The target is a cupin type-2 domain-containing protein from bacteria, and the binder is a nanobody of 125 residues. Every structure and every effect on binding described here is computed by a prediction model from its own view of the interface; nothing is measured.

Target sequence: MKKCVDYFKEAEFLEEALNKVTHIKTEELGSDVYYFKSGQVLDFHRHKSDQIFFVLKGEGTFYLEDQDGNTEQYDVRPGFSMLAPKTVWHKLVNTGSDELIAVQVTYLPTDLEQKK

Starting nanobody sequence: EVQLVESGGGLVQPGGSLRLSCAASGVTGSITLVGWFRQAPGKGREFVATHFSDDYTSRTNYADSVKGRFTISRDNAGNSVYLQMNSLRAEDTAVYYCLFVVHNGESPTGTYHYWGQGTQVTVSS

A model of the two together, with the target as the first chain:
């Protein structure tokens, strides 16, 4: 089990898909890192677990949409942390001109659901 | 298949203007980002301007070296991108490449980068 990771040295960006990598996972905690090229999208989805995102590099836009259709939007940069509350739709996009790295941490199980 | 056709490059004197165009055909999916990058002799490719848009957000970014002189724009149909270049300097001499980034909609993470063939801009007295 990997207990320490350098997200910058391990970074890999793909031309044809947003790269999602699980470096650290236990029975109770999951952590994924997302490597976005400019314009790449983690489109709307939700989980039954709360999730926290951290921006390590680059600029992005974080979106939330609740079950009543109310929306929130945040421009994010390194040093930002973002809550995706359980059952709330969330989306993260690299709206900048350079690479975006964001780490997500959550408790398991998540029960992922894609919107539409 | 996606095809990008760039035009508008050429030779111009310092202080002059050029307008670059890039037209895309065969795009299936949502164009999330369009942009211009350039490569001068002996250098790597560098960012010039990008325009991101989706149903929620529109964001324009410029390299510091071109702010106030260059303007990126996109037509309402969304399949063409332009770069208006004013007050040109010798340092702007480069091959300019357009970029289209397309989200294909098959998965939340599916994205494709398409690059143009490049058009030469030469600023010389």

Residues are counted sequentially along each chain as shown, not by an antibody numbering scheme.

In the predicted complex, all three CDRs of the nanobody touch the target. CDR3 runs alongside target residues E15 to L18, with backbone hydrogen bonds from T109 to L18 and from T111 to E16 and A17, and another from P108 to D43. H113 and Y112 sit near the target's E15 and E16. CDR1 is close to the target's S38 and G39, where T32 hydrogen-bonds to the backbone of G39 and L33 makes apolar contact. CDR2 covers a more polar face: D54 pairs with K91 and R59 with D75, while Y56 lies against F44 and Y63. Nearby, F52 rests on G39, V93 and T95. This design is the first reference.

**V101D and Y112G**

The first variant carries two CDR3 mutations, V101D and Y112G. It is predicted to bind far worse, so the starting design remains the reference. In the reference, V101 lies against the target's G39 and Y112 against E16. Neither new residue is placed with confidence, so there are no new contacts to interpret. A likely factor is the loss of an apolar side chain at one position and an aromatic one at the other, but the pair cannot be separated.

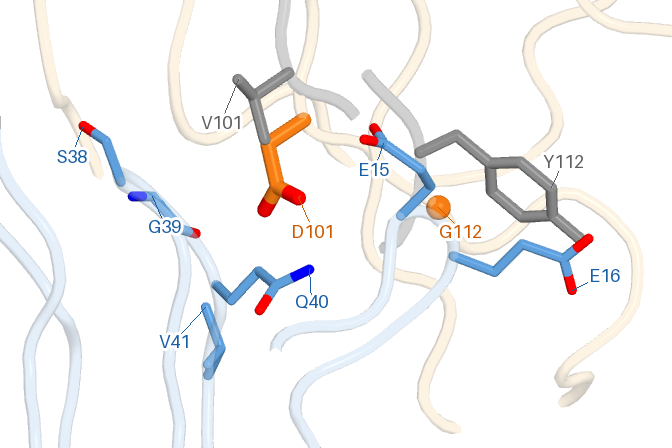
V101D and Y112G, with the old side chains in gray, the new ones in orange and target residues E15, E16, S38, G39, Q40 and V41 in blue. The close-ups each come from a single predicted structure, whose polar contacts are dashed; some don't hold up in repeat predictions, and the text doesn't count them.

**F52D**

This variant makes a single CDR2 mutation, F52D. By the score it is far inferior, and the reference is unchanged. F52 offers an aromatic ring to the target's G39, V93 and T95. The aspartate has no reliable predicted position. Plausibly, a small charged group is a poor replacement for a ring beside V93.

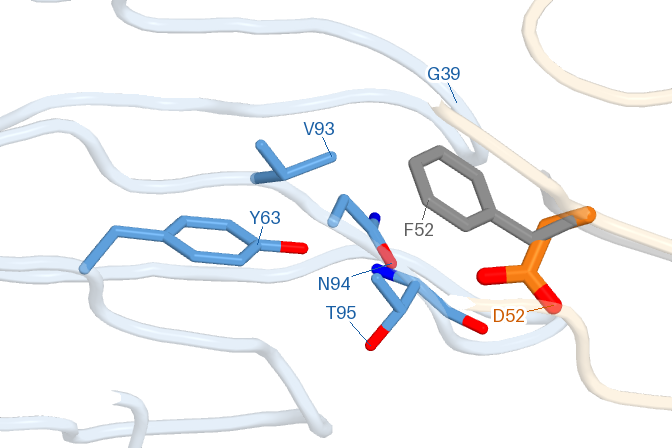
F52D laid onto the earlier design's pose, near target residues G39, Y63, V93, N94 and T95.

**T109D**

The mutation T109D falls in the CDR3 stretch that runs along the target. The predicted effect is negative, and the starting design stays in place. T109 pairs backbone to backbone with the target's L18 and also touches its side chain. With aspartate the model gives no dependable arrangement, so the contacts do not show what fails; a charge beside a leucine is probably unwelcome.

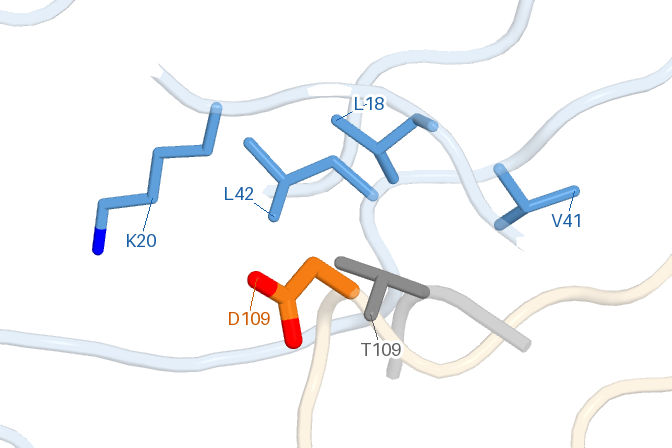
T109D, with target residues L18, K20, V41 and L42.

**T32R**

In CDR1, T32R replaces a small polar residue with a long, positively charged one. The variant is predicted to bind worse, and the reference is kept. The side chain of T32 hydrogen-bonds to the backbone of the target's G39. No trustworthy position is predicted for the arginine; its greater size may be hard to accommodate where threonine fits.

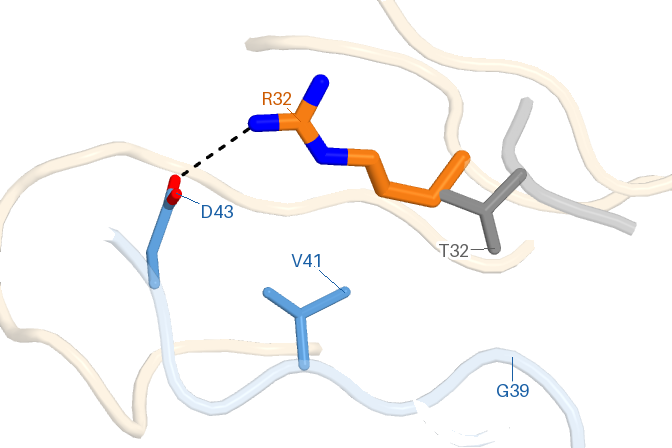
T32R, with target residues G39, V41 and D43.

**T109I**

T109I returns to the position beside the target's L18, this time with an apolar side chain. The variant is far inferior by the score, and the starting design is still the reference. Isoleucine might be expected to suit a leucine neighbor, yet the complex is not predicted with confidence. Since both a charged and a bulkier apolar replacement fail here, the position seems to tolerate little change, though the contacts do not explain why.

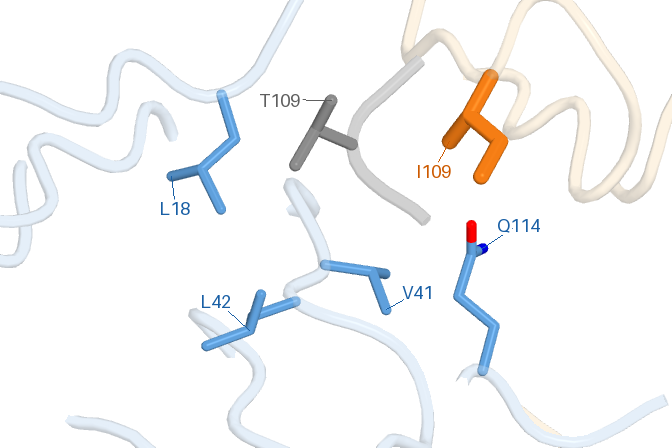
T109I laid onto the earlier design's pose, near target residues L18, V41, L42 and Q114.

**L33R and S107N**

This variant combines L33R in CDR1 with S107N in CDR3. The predicted effect is strongly negative, and neither mutation is carried forward. L33 makes apolar contact with the target's S38 and G39, whereas S107 has no steady contact to lose. Neither replacement is positioned reliably. The exchange of a compact apolar residue for a long charged one is the likelier cause, but the variant does not isolate it.

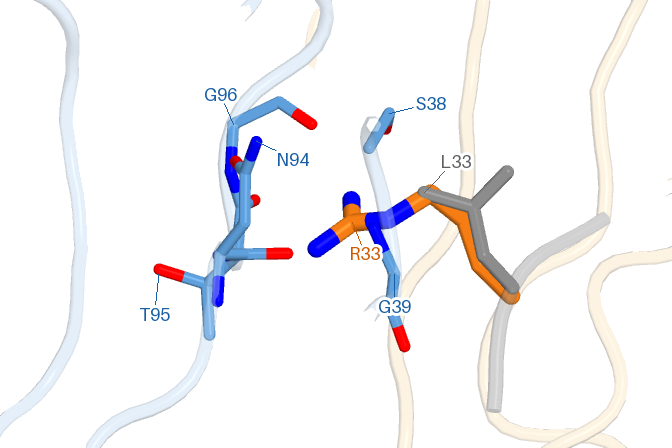
L33R laid onto the earlier design's pose, near target residues S38, G39, N94, T95 and G96.

**G105P**

G105P changes a CDR3 residue that has no steady contact with the target. The variant is predicted to bind better and becomes the new reference. P105 does not touch the target either, so any benefit must be indirect. Elsewhere, H103 gains contact with the target's V41, while P108 loses side-chain contact with D43 and H113 loses it with E15. Proline is more rigid than glycine and may steady the loop, but the contacts alone do not account for the gain.

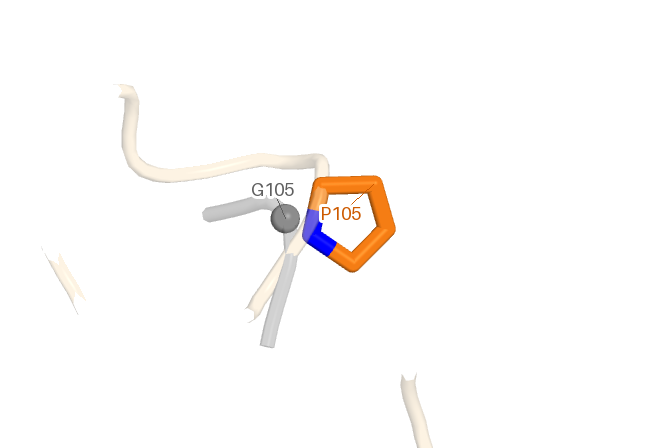
G105P in CDR3, where no target residue is close enough to be drawn.

**G110P**

A second glycine-to-proline mutation, G110P, lies between the pairing residues T109 and T111. This one is predicted to bind worse, and the G105P design remains the reference. G110 makes only slight contact with the target's E16 and A17; P110 rests more firmly on A17. The neighbors pay for it: P108 loses its backbone hydrogen bond with D43, and T109 loses its own with L18. Proline's rigidity probably disturbs this paired stretch, and the several new side-chain contacts nearby do not compensate.

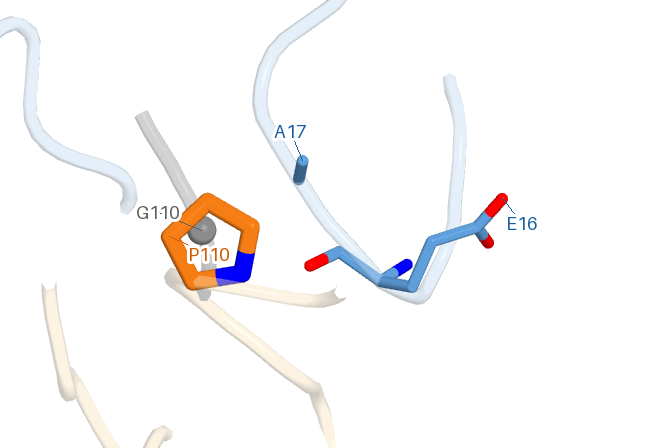
G110P, with target residues E16 and A17.

**T57I and H113R**

Here T57I in CDR2 is joined by H113R at the far end of CDR3. Together they are superior by the score, and both enter the new reference. T57 hydrogen-bonds to the target's Q73 and touches Y63; I57 gives up that hydrogen bond but contacts T61, Y63 and Q73. H113 already pairs with E15 through its backbone, and R113 keeps this pairing while adding a salt bridge to the same residue. The arginine also lies close to K37, a like charge that may offset part of the gain. Opposite charge at E15 and added apolar contact at Y63 both fit the result, but their shares are unknown.

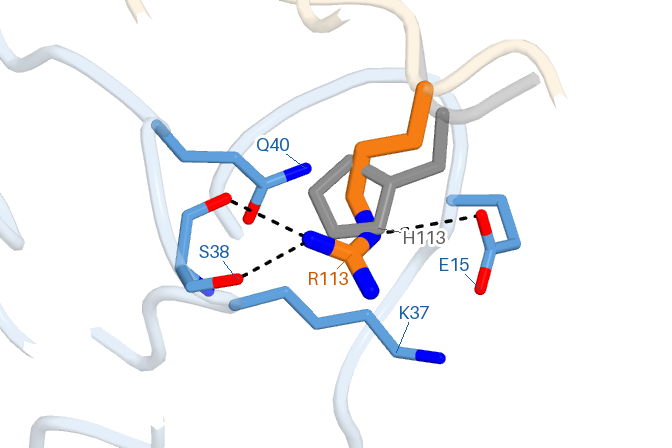
H113R, with target residues E15, K37, S38 and Q40.

**P108I**

The mutation P108I puts a larger, more flexible apolar side chain in CDR3. The predicted effect is positive, and I108 joins the reference. P108 touches only Q114 of the target, apart from its backbone hydrogen bond with D43. I108 keeps that bond and reaches L42, D43, H45, L112 and Q114. The extra apolar contact, notably with L42 and L112, is a reasonable explanation.

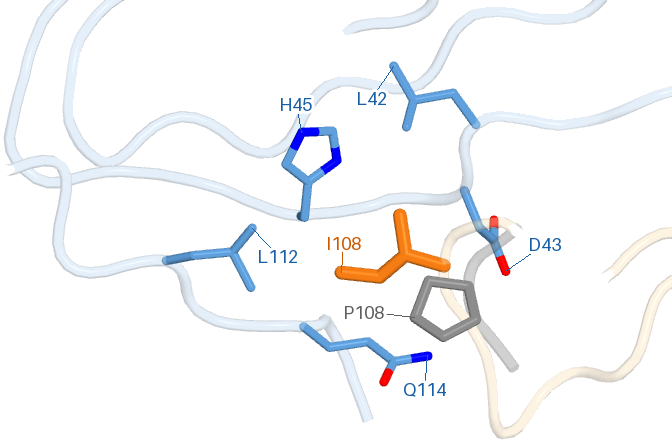
P108I, with target residues L42, D43, H45, L112 and Q114.

**Y56R**

In CDR2, Y56R exchanges an aromatic residue for a positively charged one. The variant is predicted to bind better and becomes the reference. Y56 touches F44, Y63 and T71 of the target and hydrogen-bonds to E65. R56 holds on to those three neighbors, adds Q73 and a hydrogen bond to the backbone of L64, and forms a salt bridge with E65. The match of opposite charges at E65 probably helps.

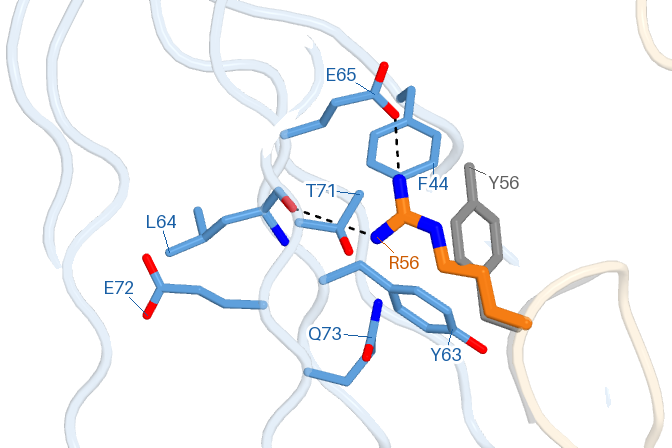
Y56R, with target residues F44, Y63, L64, E65, T71, E72 and Q73.

**F52G and I108L**

Two apolar positions change at once in this variant, through F52G and I108L. It is far inferior by the score, and the reference stands. F52 contacts the target's V93 and T95, and I108 has the broad contacts described above. Neither replacement has a confident placement. Glycine removes the whole ring at position 52, which fits the earlier failure of aspartate there; whether leucine at 108 also does harm remains open.

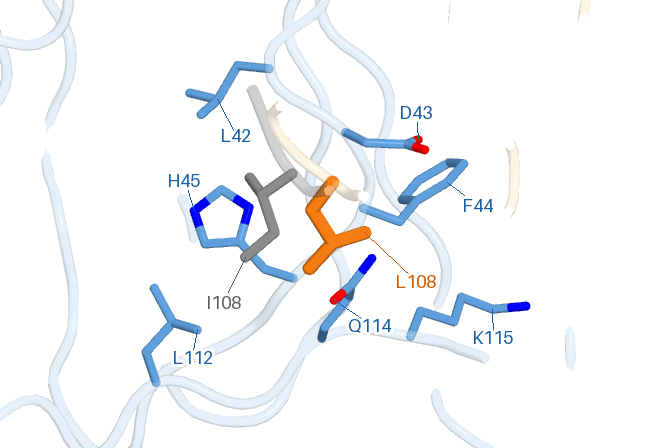
I108L laid onto the earlier design's pose, near target residues L42, D43, F44, H45, L112, Q114 and K115.

**D54M**

D54M replaces a charged CDR2 residue with an apolar one. The variant is predicted to bind worse, so D54 is retained. D54 forms a salt bridge with the target's K91 and a hydrogen bond with Y63. M54 turns to V41 instead, and although the binder's D55 takes up the pairing with K91, R56 loses its salt bridge with E65 and its hydrogen bond to L64. The lost polar contacts plausibly outweigh one new apolar contact.

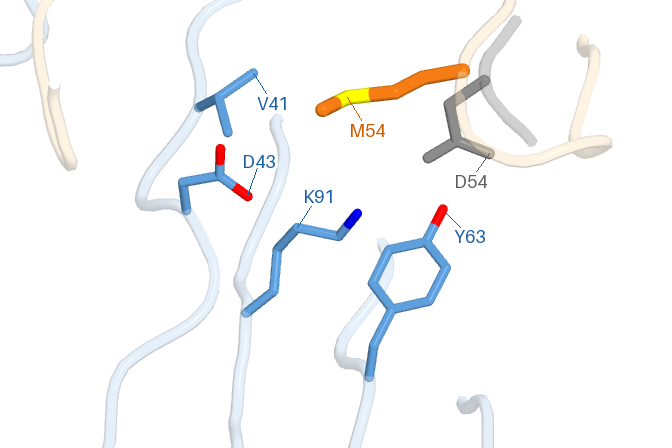
D54M, with target residues V41, D43, Y63 and K91.

**T111V and R113H**

This variant pairs T111V with R113H, which restores the starting residue at 113. The predicted effect is strongly negative, and the reference is unchanged. V111 keeps its backbone pairing with E16 but loses that with A17, along with the threonine side chain's hydrogen bond to the backbone of V41. H113 lacks the salt bridge with E15. T109 also loses its pairing with L18. Less polar and charged contact fits the outcome, without showing which mutation matters more.

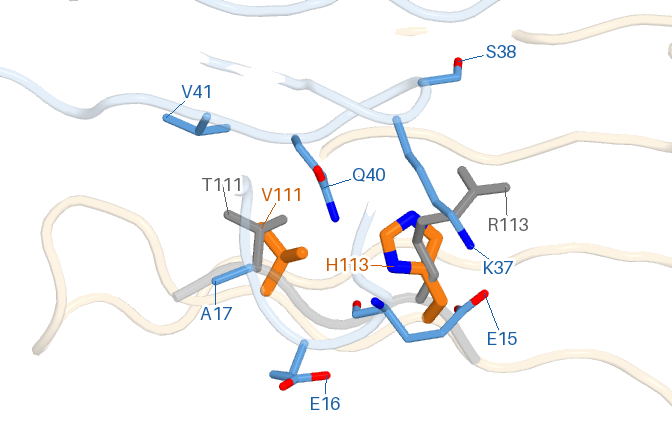
T111V and R113H, with target residues E15, E16, A17, K37, S38, Q40 and V41.

**L33S and T111Q**

The last variant joins L33S in CDR1 to T111Q in CDR3. It is predicted to bind far worse, and neither mutation is kept. S33 makes only marginal contact with G39, where L33 touches both S38 and G39. Q111 preserves the backbone pairing with E16 and A17 and the side-chain hydrogen bond to V41, but loses a backbone hydrogen bond to Q40. The smaller, polar serine may be the weaker point, though the two effects are not separated.

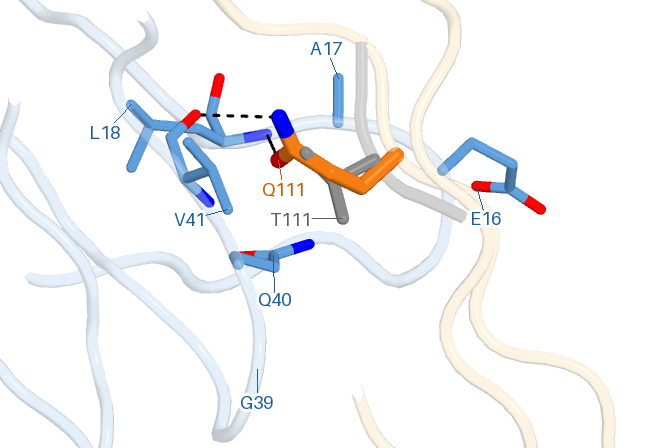
T111Q, with target residues E16, A17, L18, G39, Q40 and V41.

**What the target asks of a binder**

The best design overall is the reference reached with Y56R. It carries G105P, T57I, H113R, P108I and Y56R, and is predicted to bind far better than the starting design.

Final nanobody sequence: EVQLVESGGGLVQPGGSLRLSCAASGVTGSITLVGWFRQAPGKGREFVATHFSDDRISRTNYADSVKGRFTISRDNAGNSVYLQMNSLRAEDTAVYYCLFVVHNPESITGTYRYWGQGTQVTVSS

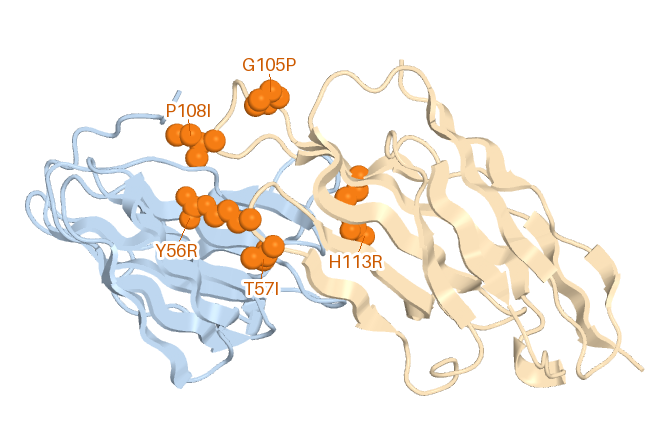
The whole final complex, with the target in pale blue, the binder in pale orange and the side chains that differ from the start as orange spheres.

The predictions favor a binder that matches the target's charges around an apolar core. In CDR2, they favor an acid at 54 facing K91 and arginine at 56 facing E65; R59, never varied, pairs with D75. Arginine at 113 suits E15, although both variants at that position include a second mutation. Position 52 should keep its aromatic ring, since aspartate alone fails badly and glycine fails in a pair. Isoleucine at 108 serves the surface around L42 and L112, with leucine unresolved. L33 looks worth keeping, but both of its replacements were tested in company.

The CDR3 stretch from 108 to 111 calls for care, because its backbone pairs with the target. Threonine at 109 is favored over aspartate or isoleucine, and proline at 110 is best avoided, even though proline at 105, away from the target, is favorable. Threonine at 111 and the small T32 also appear well suited, the former with the doubt that comes from paired mutations.